# Shaping an antibody against a Nitrospirota thioredoxin family protein

The starting design is an antibody Fv whose heavy and light chains together grip a loop and adjoining helix of a thioredoxin family protein from Nitrospirota. Every structure and binding outcome here comes from computation, not measurement.

Target: MIQVTILSRHQCELCDVVLNMARRLQATTPFGLNHVNIDADAQLLARYGSRVPVLLIDQVEIGSGAITEADLRRAIKRARWRKPISRILSRLRATLRRGRPFL

Starting design: VH: QVQLVESGGGSVQPGRSLRLSCEASGFTVRDSLMHWVRQPPGKGLEWVSSIYKDDGNIAYADSVKGRFTISRDNARNSLYLQMNSLRLEDTAFYYCAKANVGGSSGSPWREYWGQGTLVTVSS VL: QSVLTQPPSASGTPGQRVTISCSGSSSNIGDAQIYWYQQLPGTAPKLLIYRDNERASGVPDRFSGSRSGTSASLAISGLRSEDEADYYCAATGNSETFGRVFGTGTKVTVL

Here is the predicted structure of the unmutated complex.
């Protein structure tokens, strides 16, 4: 099952908007939804803190900011049709590029 | 100190144009979620437009699409609303507002609003 | 263009509790979070409540928000003359945009 992750902070009205939109879409479109508040994580704050909300799909950053329902639908559709080779290549790139925030 | 100061309001005839300005201090407009909200005299609040960070994150109310354009000037730290083809129903106080985005849990939750600038459309 | 429904007015005497309803539908409120604003005469709106029931910084605890389904409520306990104002609910995230949907507004009169 595709995993959608929304990185957020406490002081973030737009994070609420995007999270609520994702919850509504989940009622009609199958995907896992993970809400991650990054305020307690210094590394995530340094990377994402000024760009919340951040949208990840299967731990790959897809977008940030004012993410619309249409944006999320397109991203989920693309993730469902991704071939196993592209996930293998993303894993190899992450392994070869030590220090990337996501693996 | 966060401040928002609107200007550019006035009286115009229908079909004319005005440009509203909102000068910000104490924060960076480029990094913020900004709104224009209007209020006809003696009536309720109506959202008009929003912009967040880059120009791809712009939204308009249906009542103003195609006539109004939100923009910003990062060098002047200012937000703008270009209002074209003005109609009688556009008569209102226009506020700019800063939403609360990207702050830590230690920061107070606040919104900041300017004082408003009056636009009167009358023939 | 969607709007949230509020009673046009509410009143009370000093010390009373006044409640203001805010009604929407699954298509405009849905699971969107509700904000409440106070607008004193001749001033800009001031945020009172965010996220259905959280008080904004500096807001006295006699203001409280609640939510049930597509209905929300603002309560003002211990009503004071300075509470005479217009009150608006707003929903964020209830559309495919990041705009706001405001309520019709309620004028609170202190008798």
């Amino acid at each position: 099952m595709i995993q959608v992750t929304i990185l957020s902070r406490h002081q973030c009205e737009l994070c609420d908007v995007v999270l609520n939109m994702a919850r509504r879409l989940q009622a009609t479109t199958p995907f896992g939804l993970n809400h991650v508040n990054i305020d307690a994580d210094a590394q995530l704050l340094a990377r994402y803190g000024s760009r919340v909300p951040v949208l990840l799909i299967d731990q790959v950053e897809i977008g940030s900011g004012a993410i619309t329902e249409a944006d999320l639908r397109r991203a989920i559709k693309r993730a469902r049709w991704r071939k196993p080779i592209s996930r293998i290549l993303s894993r190899l790139r992450a392994t070869l590029r030590r220090g990337r925030p996501f693996l | 100190q966060v401040q928002l100061v609107e200007s550019g309001g006035g009286s115009v005839q229908p079909g004319r144009s005005l440009r509203l300005s909102c000068e910000a201090s104490g924060f960076t407009v480029r990094d913020s979620l900004m709104h224009w909200v209007r209020q006809p005299p003696g009536k309720g609040l109506e959202w008009v437009s929003s912009i967040y960070k880059d120009d791809g994150n712009i939204a308009y109310a249906d009542s103003v699409k195609g006539r109004f354009t939100i923009s910003r000037d990062n060098a002047r730290n200012s937000l703008y609303l270009q209002m074209n083809s003005l109609r009688l129903e556009d008569t209102a106080f226009y506020y700019c507002a800063k939403a609360n985005v990207g702050g830590s849990s230690g920061s107070p939750w606040r919104e900041y609003w300017g004082q408003g600038t009056l636009v009167t459309v009358s023939s | 263009q969607s709007v949230l429904t509020q009673p046009p007015s509410a009143s009370g005497t000093p010390g009373q509790r006044v409640t203001i309803s805010c009604s929407g539908s699954s298509s405009n409120i849905g699971d969107a979070q509700i904000y409440w604003y106070q607008q004193l005469p001749g001033t800009a709106p001031k945020l009172l409540i965010y996220r259905d029931n959280e008080r904004a910084s500096g807001v006295p605890d006699r203001f409280s928000g609640s939510r049930s389904g597509t209905s929300a409520s603002l309560a003002i306990s211990g009503l004071r003359s300075e509470d005479e104002a217009d009150y608006y609910c707003a929903a964020t995230g209830n559309s495919e945009t990041f705009g706001r949907v405001f309520g019709t507004g309620t004028k609170v009169t202190v008798l």

Residues are numbered sequentially along each chain, not by an antibody convention. Heavy CDR-H3 follows the target from Arg9 to Glu13, largely through backbone hydrogen bonds, while heavy CDR-H2 reaches target Leu14, Ser50, Val52, Gly65 and Ala66. The light chain supplies salt bridges: light Arg100 to target Glu13, light Arg51 to target Asp16, and light Asp31 to target Arg24. This is our first working design.

## 1. Heavy Gly103 to Pro, light Asp31 to Asn

If this candidate were built, would it bind better than the working design? Probably not; it is predicted to fall short.

Heavy Gly103, in CDR-H3, shares a backbone hydrogen bond with target Gln11. Proline, which has no amide hydrogen, loses that bond, and its backbone engages target Arg9 instead. In CDR-L1, neutral light Asn31 keeps a backbone bond to target Asn20 but gives up the salt bridge to target Arg24. Either loss could matter.

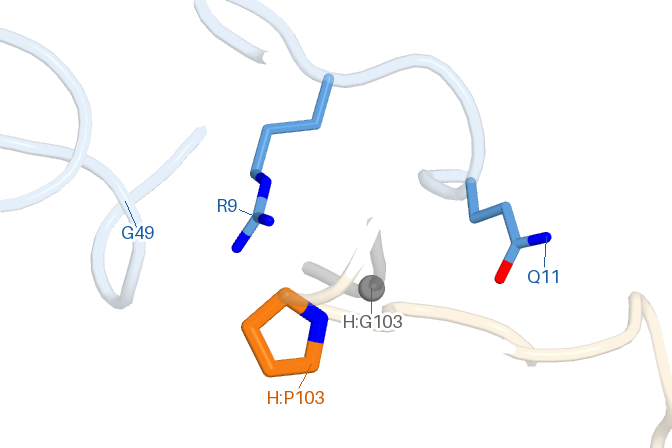
Heavy Gly103 to Pro, with the old residue gray, the new one orange, and target Arg9, Gln11 and Gly49 blue. In every panel, a dashed line is a polar contact in that particular model; some don't hold up in repeat predictions, and the text doesn't count them.

## 2. Heavy Gly103 to Arg, light Arg51 to Trp

Do these changes improve binding, or are they a liability? They are predicted to be a serious liability.

The candidate cannot be placed reliably, so we reason from the old contacts. Light Arg51, in CDR-L2, hydrogen-bonds to target His10 and pairs with target Asp16, a charge pairing tryptophan cannot supply. Arginine at heavy 103 may also crowd the backbone's approach to target Gln11.

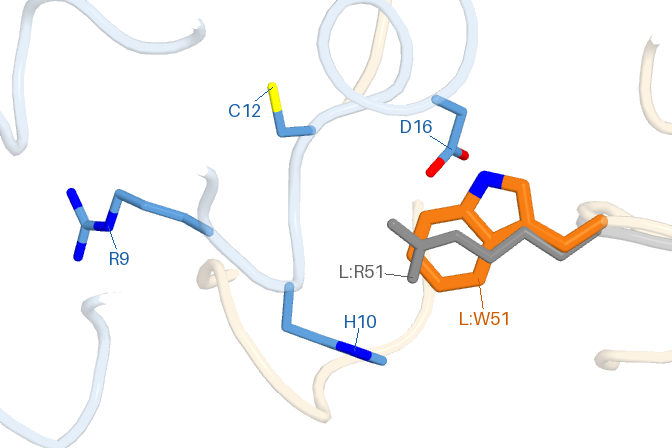
Light Arg51 to Trp, overlaid on the earlier pose, with target Arg9, His10, Cys12 and Asp16.

## 3. Heavy Gly56 to Leu, light Glu96 to Gly

Is binding impaired by this pair? Not at all; predicted binding is enhanced, and both changes enter the working design.

Light Glu96, in CDR-L3, sits near target Glu69. Glycine plausibly relieves that repulsion, and it just grazes target Val17, Met21, Ile67 and Thr68. Neighboring light Ser95 gains a hydrogen bond to target Arg24, although heavy Asn57 loses its packing against target Ala66. Heavy 56, in CDR-H2, makes no lasting contact before or after, but an indirect contribution remains possible.

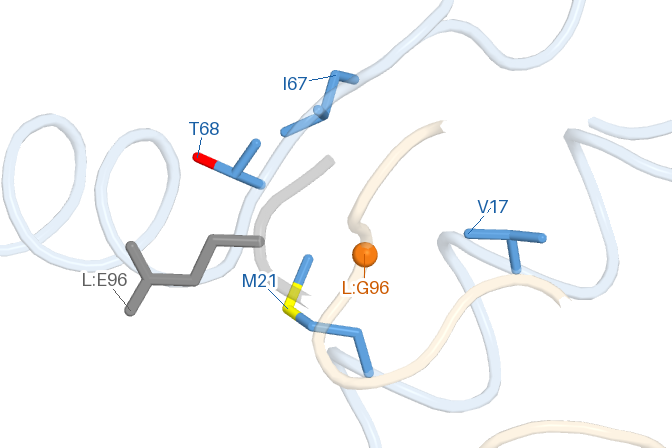
Light Glu96 to Gly, the old binder overlaid on the new pose, with target Val17, Met21, Ile67 and Thr68.

## 4. Heavy Asp54 to Glu, light Ser95 to Phe

Would this candidate beat the new working design? Probably not; its modelled binding is weaker.

Light Ser95 hydrogen-bonds to target Arg24 and, backbone to backbone, to target Glu69. Phenylalanine merely leans on that arginine, apparently a poor trade at a charged patch. Heavy 54, in CDR-H2, holds no steady contact either way. Heavy Asn57 and Gly102 pick up contacts with target Ala66 and Arg9, respectively, without rescuing the candidate.

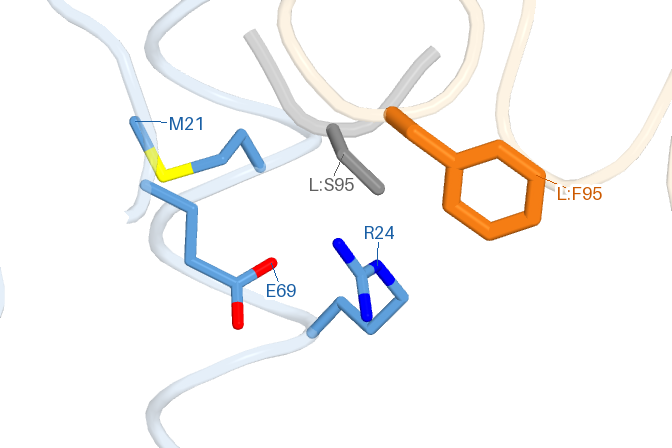
Light Ser95 to Phe, with target Met21, Arg24 and Glu69.

## 5. Heavy Ser104 to Tyr, heavy Glu111 to Ala

Do these CDR-H3 changes help binding or hinder it? They are predicted to hinder it greatly.

Heavy Ser104 only brushes target Arg9 and Gln11, and heavy Glu111 lies near the like charge of target Glu13. Removing that charge looks helpful, so perhaps tyrosine is too bulky, or the glutamate supports the loop. No dependable pose emerges, and the contacts leave the cause open.

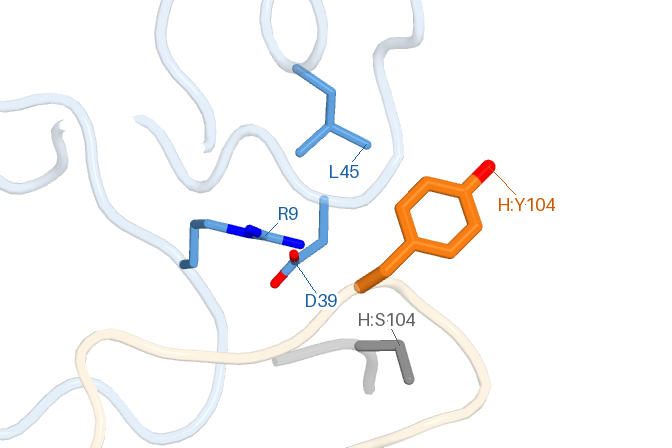
Heavy Ser104 to Tyr, with target Arg9, Asp39 and Leu45.

## 6. Heavy Ser105 to Gly, light Arg51 to Lys

Is binding impaired here? Yes, it is predicted to weaken.

Light Lys51 keeps the salt bridge to target Asp16, and heavy 105 still skims target His10. Light Gln33 loses contact with target Asp16, while light Thr92 gains a hydrogen bond to target Glu13. These small shifts explain little; arginine's broader head may fit better, or glycine may loosen CDR-H3.

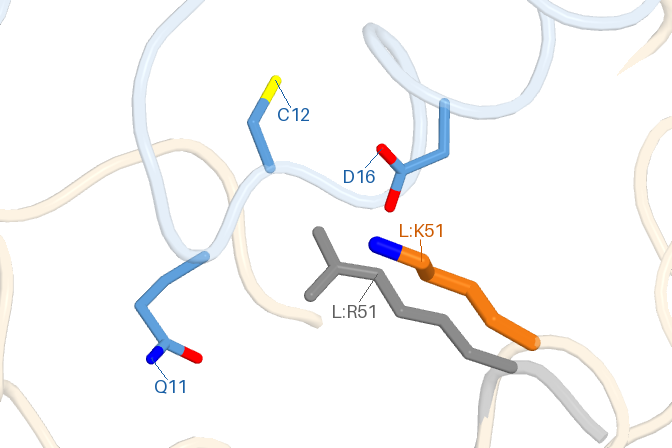
Light Arg51 to Lys, with target Gln11, Cys12 and Asp16.

## 7. Heavy Asn57 to Tyr, light Gln33 to Phe

Suppose we made this candidate: would it outbind the working design? Probably not; it is expected to trail.

Heavy Tyr57, in CDR-H2, keeps the hydrogen bond to the backbone of target Ala66 and adds packing there. Light Phe33, in CDR-L1, still meets target Asp16 and reaches target Leu19. But the pose shifts: heavy Leu33, His35 and Ala99 engage target Glu13, while heavy Tyr52 and Lys53 lose their bonds to the backbone of target Val52 and Ser50. The local gains seem to cost more valuable anchors.

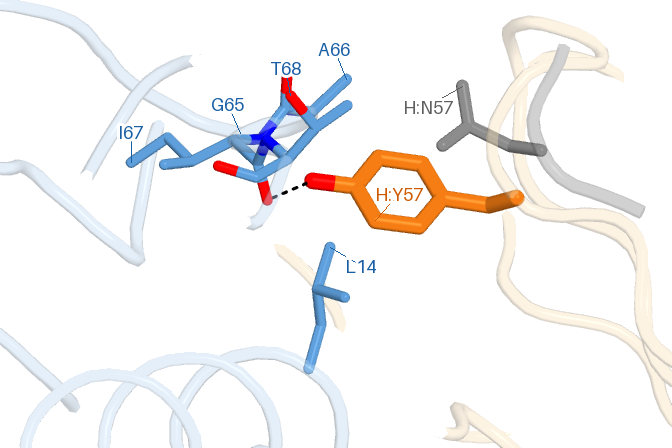
Heavy Asn57 to Tyr, the old binder overlaid on the new pose, with target Leu14 and Gly65 through Thr68.

## 8. Heavy Leu33 to Pro, light Gly96 to Trp

Is this pair an asset to binding or a liability? A large liability, by prediction.

Heavy Leu33, in CDR-H1, scarcely reaches target Glu13, and light Gly96 lies lightly against target Val17, Met21, Ile67 and Thr68. With no trustworthy structure for the candidate, we can only infer that proline distorts its loop or that tryptophan lacks room.

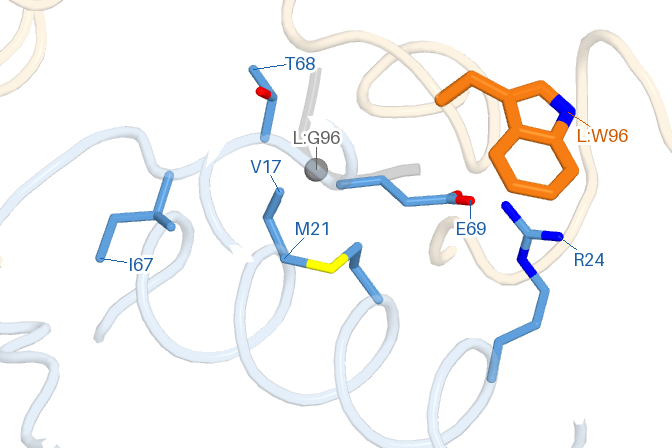
Light Gly96 to Trp, overlaid on the earlier pose, with target Val17, Met21, Arg24 and Ile67 through Glu69.

## 9. Heavy Tyr52 to Thr, heavy Val101 to Trp

Does binding suffer from these changes? Yes, computed binding falls.

Heavy Tyr52 rests against target Leu14 and Gly65 and hydrogen-bonds to the backbone of target Val52. Threonine, presumably too short for that span, meets only target Ala66. In CDR-H3, heavy Val101 grazes target Gln11, Cys12 and Val52, whereas tryptophan grazes only the glutamine, so its bulk buys no grip.

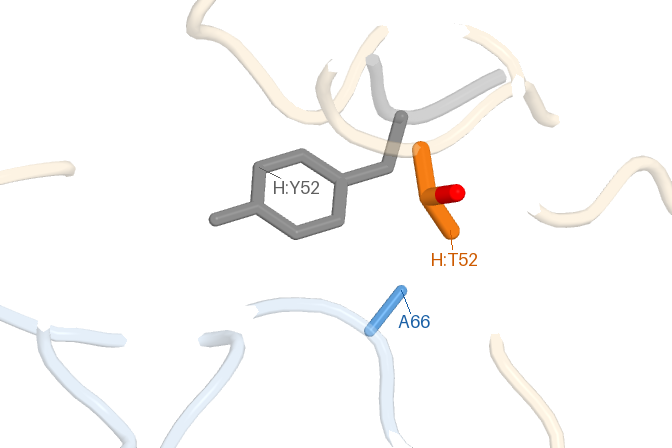
Heavy Tyr52 to Thr, the old binder overlaid on the new pose, with target Ala66.

## 10. Heavy Gly103 to Lys, light Gln33 to Arg

Once built, would this candidate hold the target better than the working design? Probably not; it is predicted to fall far short.

In the working design, heavy Gly103 bonds to the backbone of target His10; lysine bonds to and lies against target Gln11 instead. Light Arg33 retains contact with target Asp16 but brings positive charge near target Arg23, and light Ser95 loses its bond to target Arg24. Repulsion and a rearranged loop may both contribute.

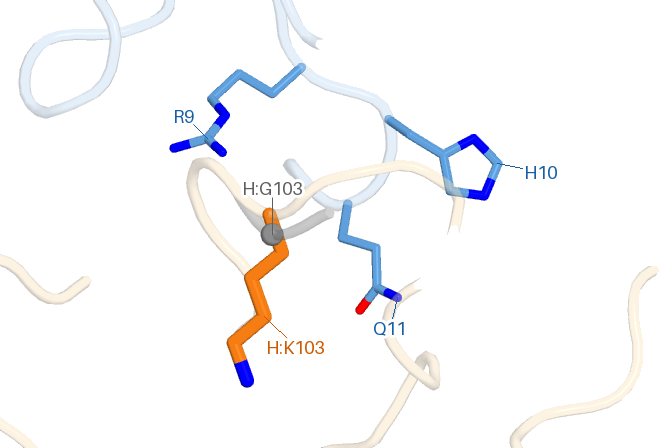
Heavy Gly103 to Lys, with target Arg9, His10 and Gln11.

## 11. Heavy Tyr52 to Pro, heavy Gly103 to Arg

Do these changes strengthen binding or undermine it? They are predicted to undermine it severely.

The candidate finds no convincing placement. Proline lacks tyrosine's reach toward target Leu14 and Val52, and arginine may disturb the backbone bond to target His10. Every replacement of heavy Gly103 has fared poorly, suggesting a need for glycine's size or flexibility, though each came with another change.

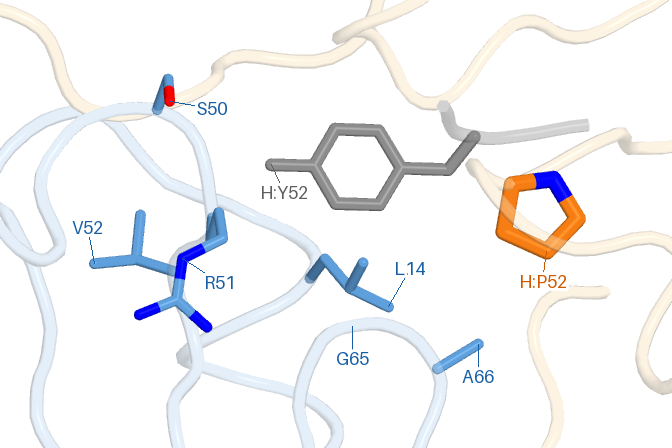
Heavy Tyr52 to Pro, with target Leu14, Ser50 through Val52, Gly65 and Ala66.

## 12. Heavy Leu33 to Trp, heavy Lys53 to Arg

Is binding impaired by these changes? Not at all; it is predicted to improve, and this candidate becomes the working design.

Where leucine hardly reaches target Glu13, heavy Trp33 lies against both target Glu13 and Leu14, plausibly filling spare space. Heavy Arg53 keeps lysine's bond to the backbone of target Ser50 and its contact with target Arg51, which heavy Tyr52 now meets too. Light Thr92 gains contacts with target Glu13 and Val17, although the light chain loses some with target Arg24. Neither change can take sole credit.

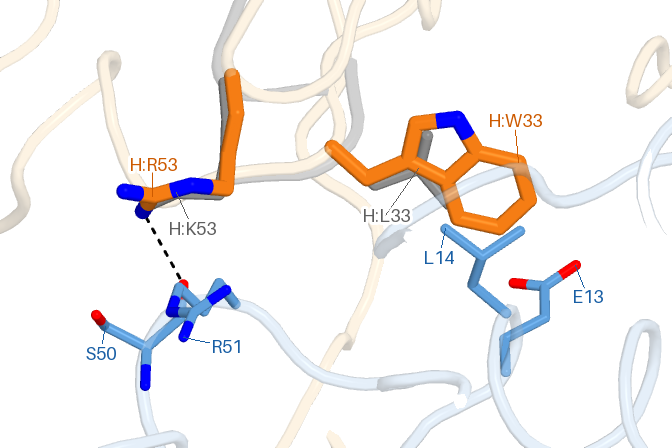
Heavy Lys53 to Arg and Leu33 to Trp, with target Glu13, Leu14, Ser50 and Arg51.

## 13. Heavy Arg53 to Lys, heavy Ser105 to Ala

Would this candidate, if made, beat the working design? Probably not; its predicted binding is weaker.

Lysine keeps the bond to target Ser50, but its packing moves there from target Arg51, which heavy Tyr52 also leaves. Heavy Ala105 meets target His10 as serine does, and heavy Asn100 gains a bond to target Gln11. The lost packing suggests arginine suits heavy 53, though serine's missing hydroxyl could also matter.

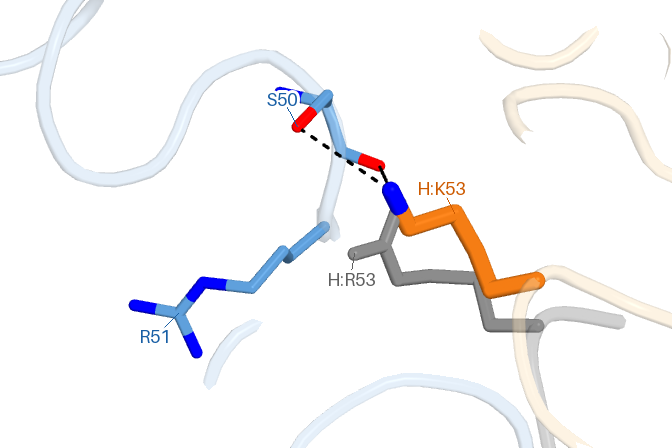
Heavy Arg53 to Lys, with target Ser50 and Arg51.

## 14. Heavy Asn100 to Leu, heavy Trp109 to Arg

Does this pair improve binding, or is it a liability? It is computed to be a major liability.

In CDR-H3, heavy Asn100 touches target Gln11 and shares a backbone bond with target Glu13, while heavy Trp109 covers target Gln11, Cys12 and Glu13. The new arrangement is too uncertain to read, but losing a polar amide and a broad ring together probably spoils the fit to this stretch.

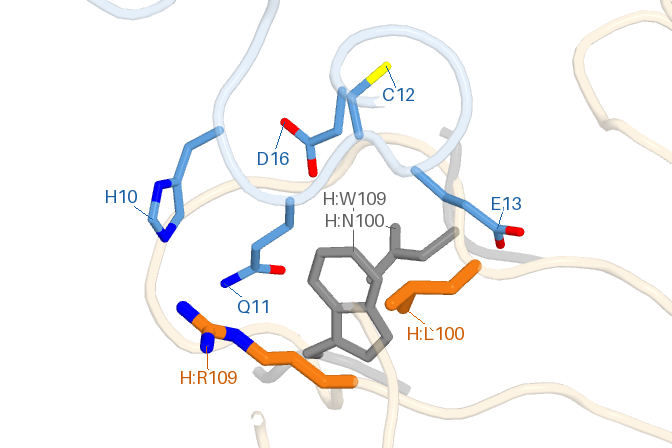
Heavy Trp109 to Arg and Asn100 to Leu, with target His10 through Glu13 and Asp16.

## 15. Heavy Pro108 to Gly, heavy Trp109 to Tyr

Is binding impaired this time? No, predicted binding is about the same, and the working design stays as it is.

Heavy 108 brushes target Gln11 either way. The smaller ring of heavy Tyr109 covers only that glutamine, but heavy Val101 takes up target Cys12. This may compensate, even as other CDR-H3 contacts with target His10 and Gln11 lapse.

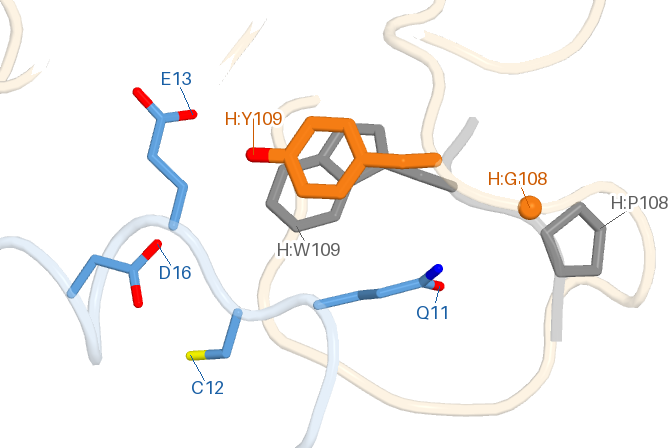
Heavy Trp109 to Tyr and Pro108 to Gly, with target Gln11, Cys12, Glu13 and Asp16.

## 16. Heavy Asn100 to Phe, light Asn94 to Gly

Assuming it were built, would this candidate surpass the working design? Probably not; its modelled binding is far weaker.

Heavy Phe100 still touches target Gln11 but loses the backbone bond to target Glu13, and heavy Gly103 and Ser105 lose contacts with target His10. In CDR-L3, light 94 gives up only a faint touch on target Arg24. As with leucine, a hydrophobic residue at heavy 100 may unsettle CDR-H3, though neither was tried alone.

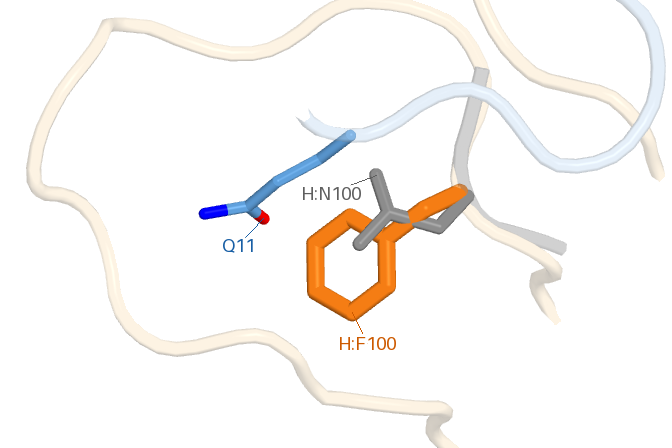
Heavy Asn100 to Phe, with target Gln11.

## What does this target want from a binder?

The best design overall is candidate 12, carrying heavy Leu33 to Trp, Lys53 to Arg and Gly56 to Leu, with light Glu96 to Gly. It is predicted to bind far better than the start, and its modelled interface is moderately confident.

Final design: VH: QVQLVESGGGSVQPGRSLRLSCEASGFTVRDSWMHWVRQPPGKGLEWVSSIYRDDLNIAYADSVKGRFTISRDNARNSLYLQMNSLRLEDTAFYYCAKANVGGSSGSPWREYWGQGTLVTVSS VL: QSVLTQPPSASGTPGQRVTISCSGSSSNIGDAQIYWYQQLPGTAPKLLIYRDNERASGVPDRFSGSRSGTSASLAISGLRSEDEADYYCAATGNSGTFGRVFGTGTKVTVL

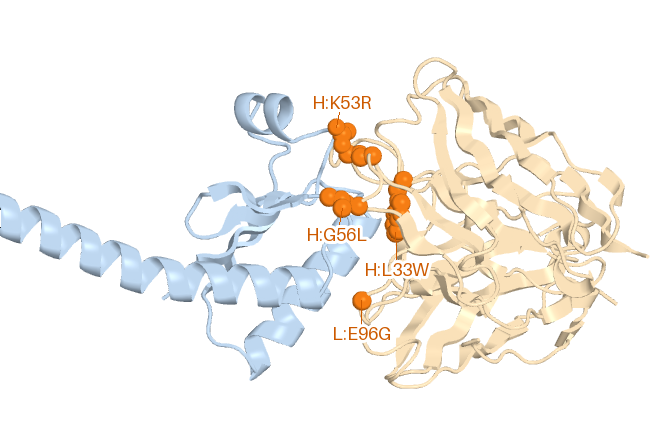
The final complex, with the target pale blue, the binder pale orange and side chains that differ from the start as orange spheres.

Because the changes came in pairs, preferences at single positions are inferences. Along target His10 to Glu13, the predictions favor a close backbone fit, with polar asparagine at heavy 100, glycine at heavy 103 and an aromatic ring at heavy 109. Around target Leu14 they favor the large rings of heavy Trp33, heavy Tyr52 and light Phe98, with heavy Arg53 reaching target Ser50 and Arg51.

They also favor matched charges: light Arg100, Arg51 and Asp31 facing target Glu13, Asp16 and Arg24, respectively. Small, uncharged residues suit light 95 and 96. The predictions argue against like charges near target Glu69 or Arg23, proline at heavy 33, 52 or 103, hydrophobic residues at heavy 100, and added bulk that costs hydrogen bonds to the target's backbone.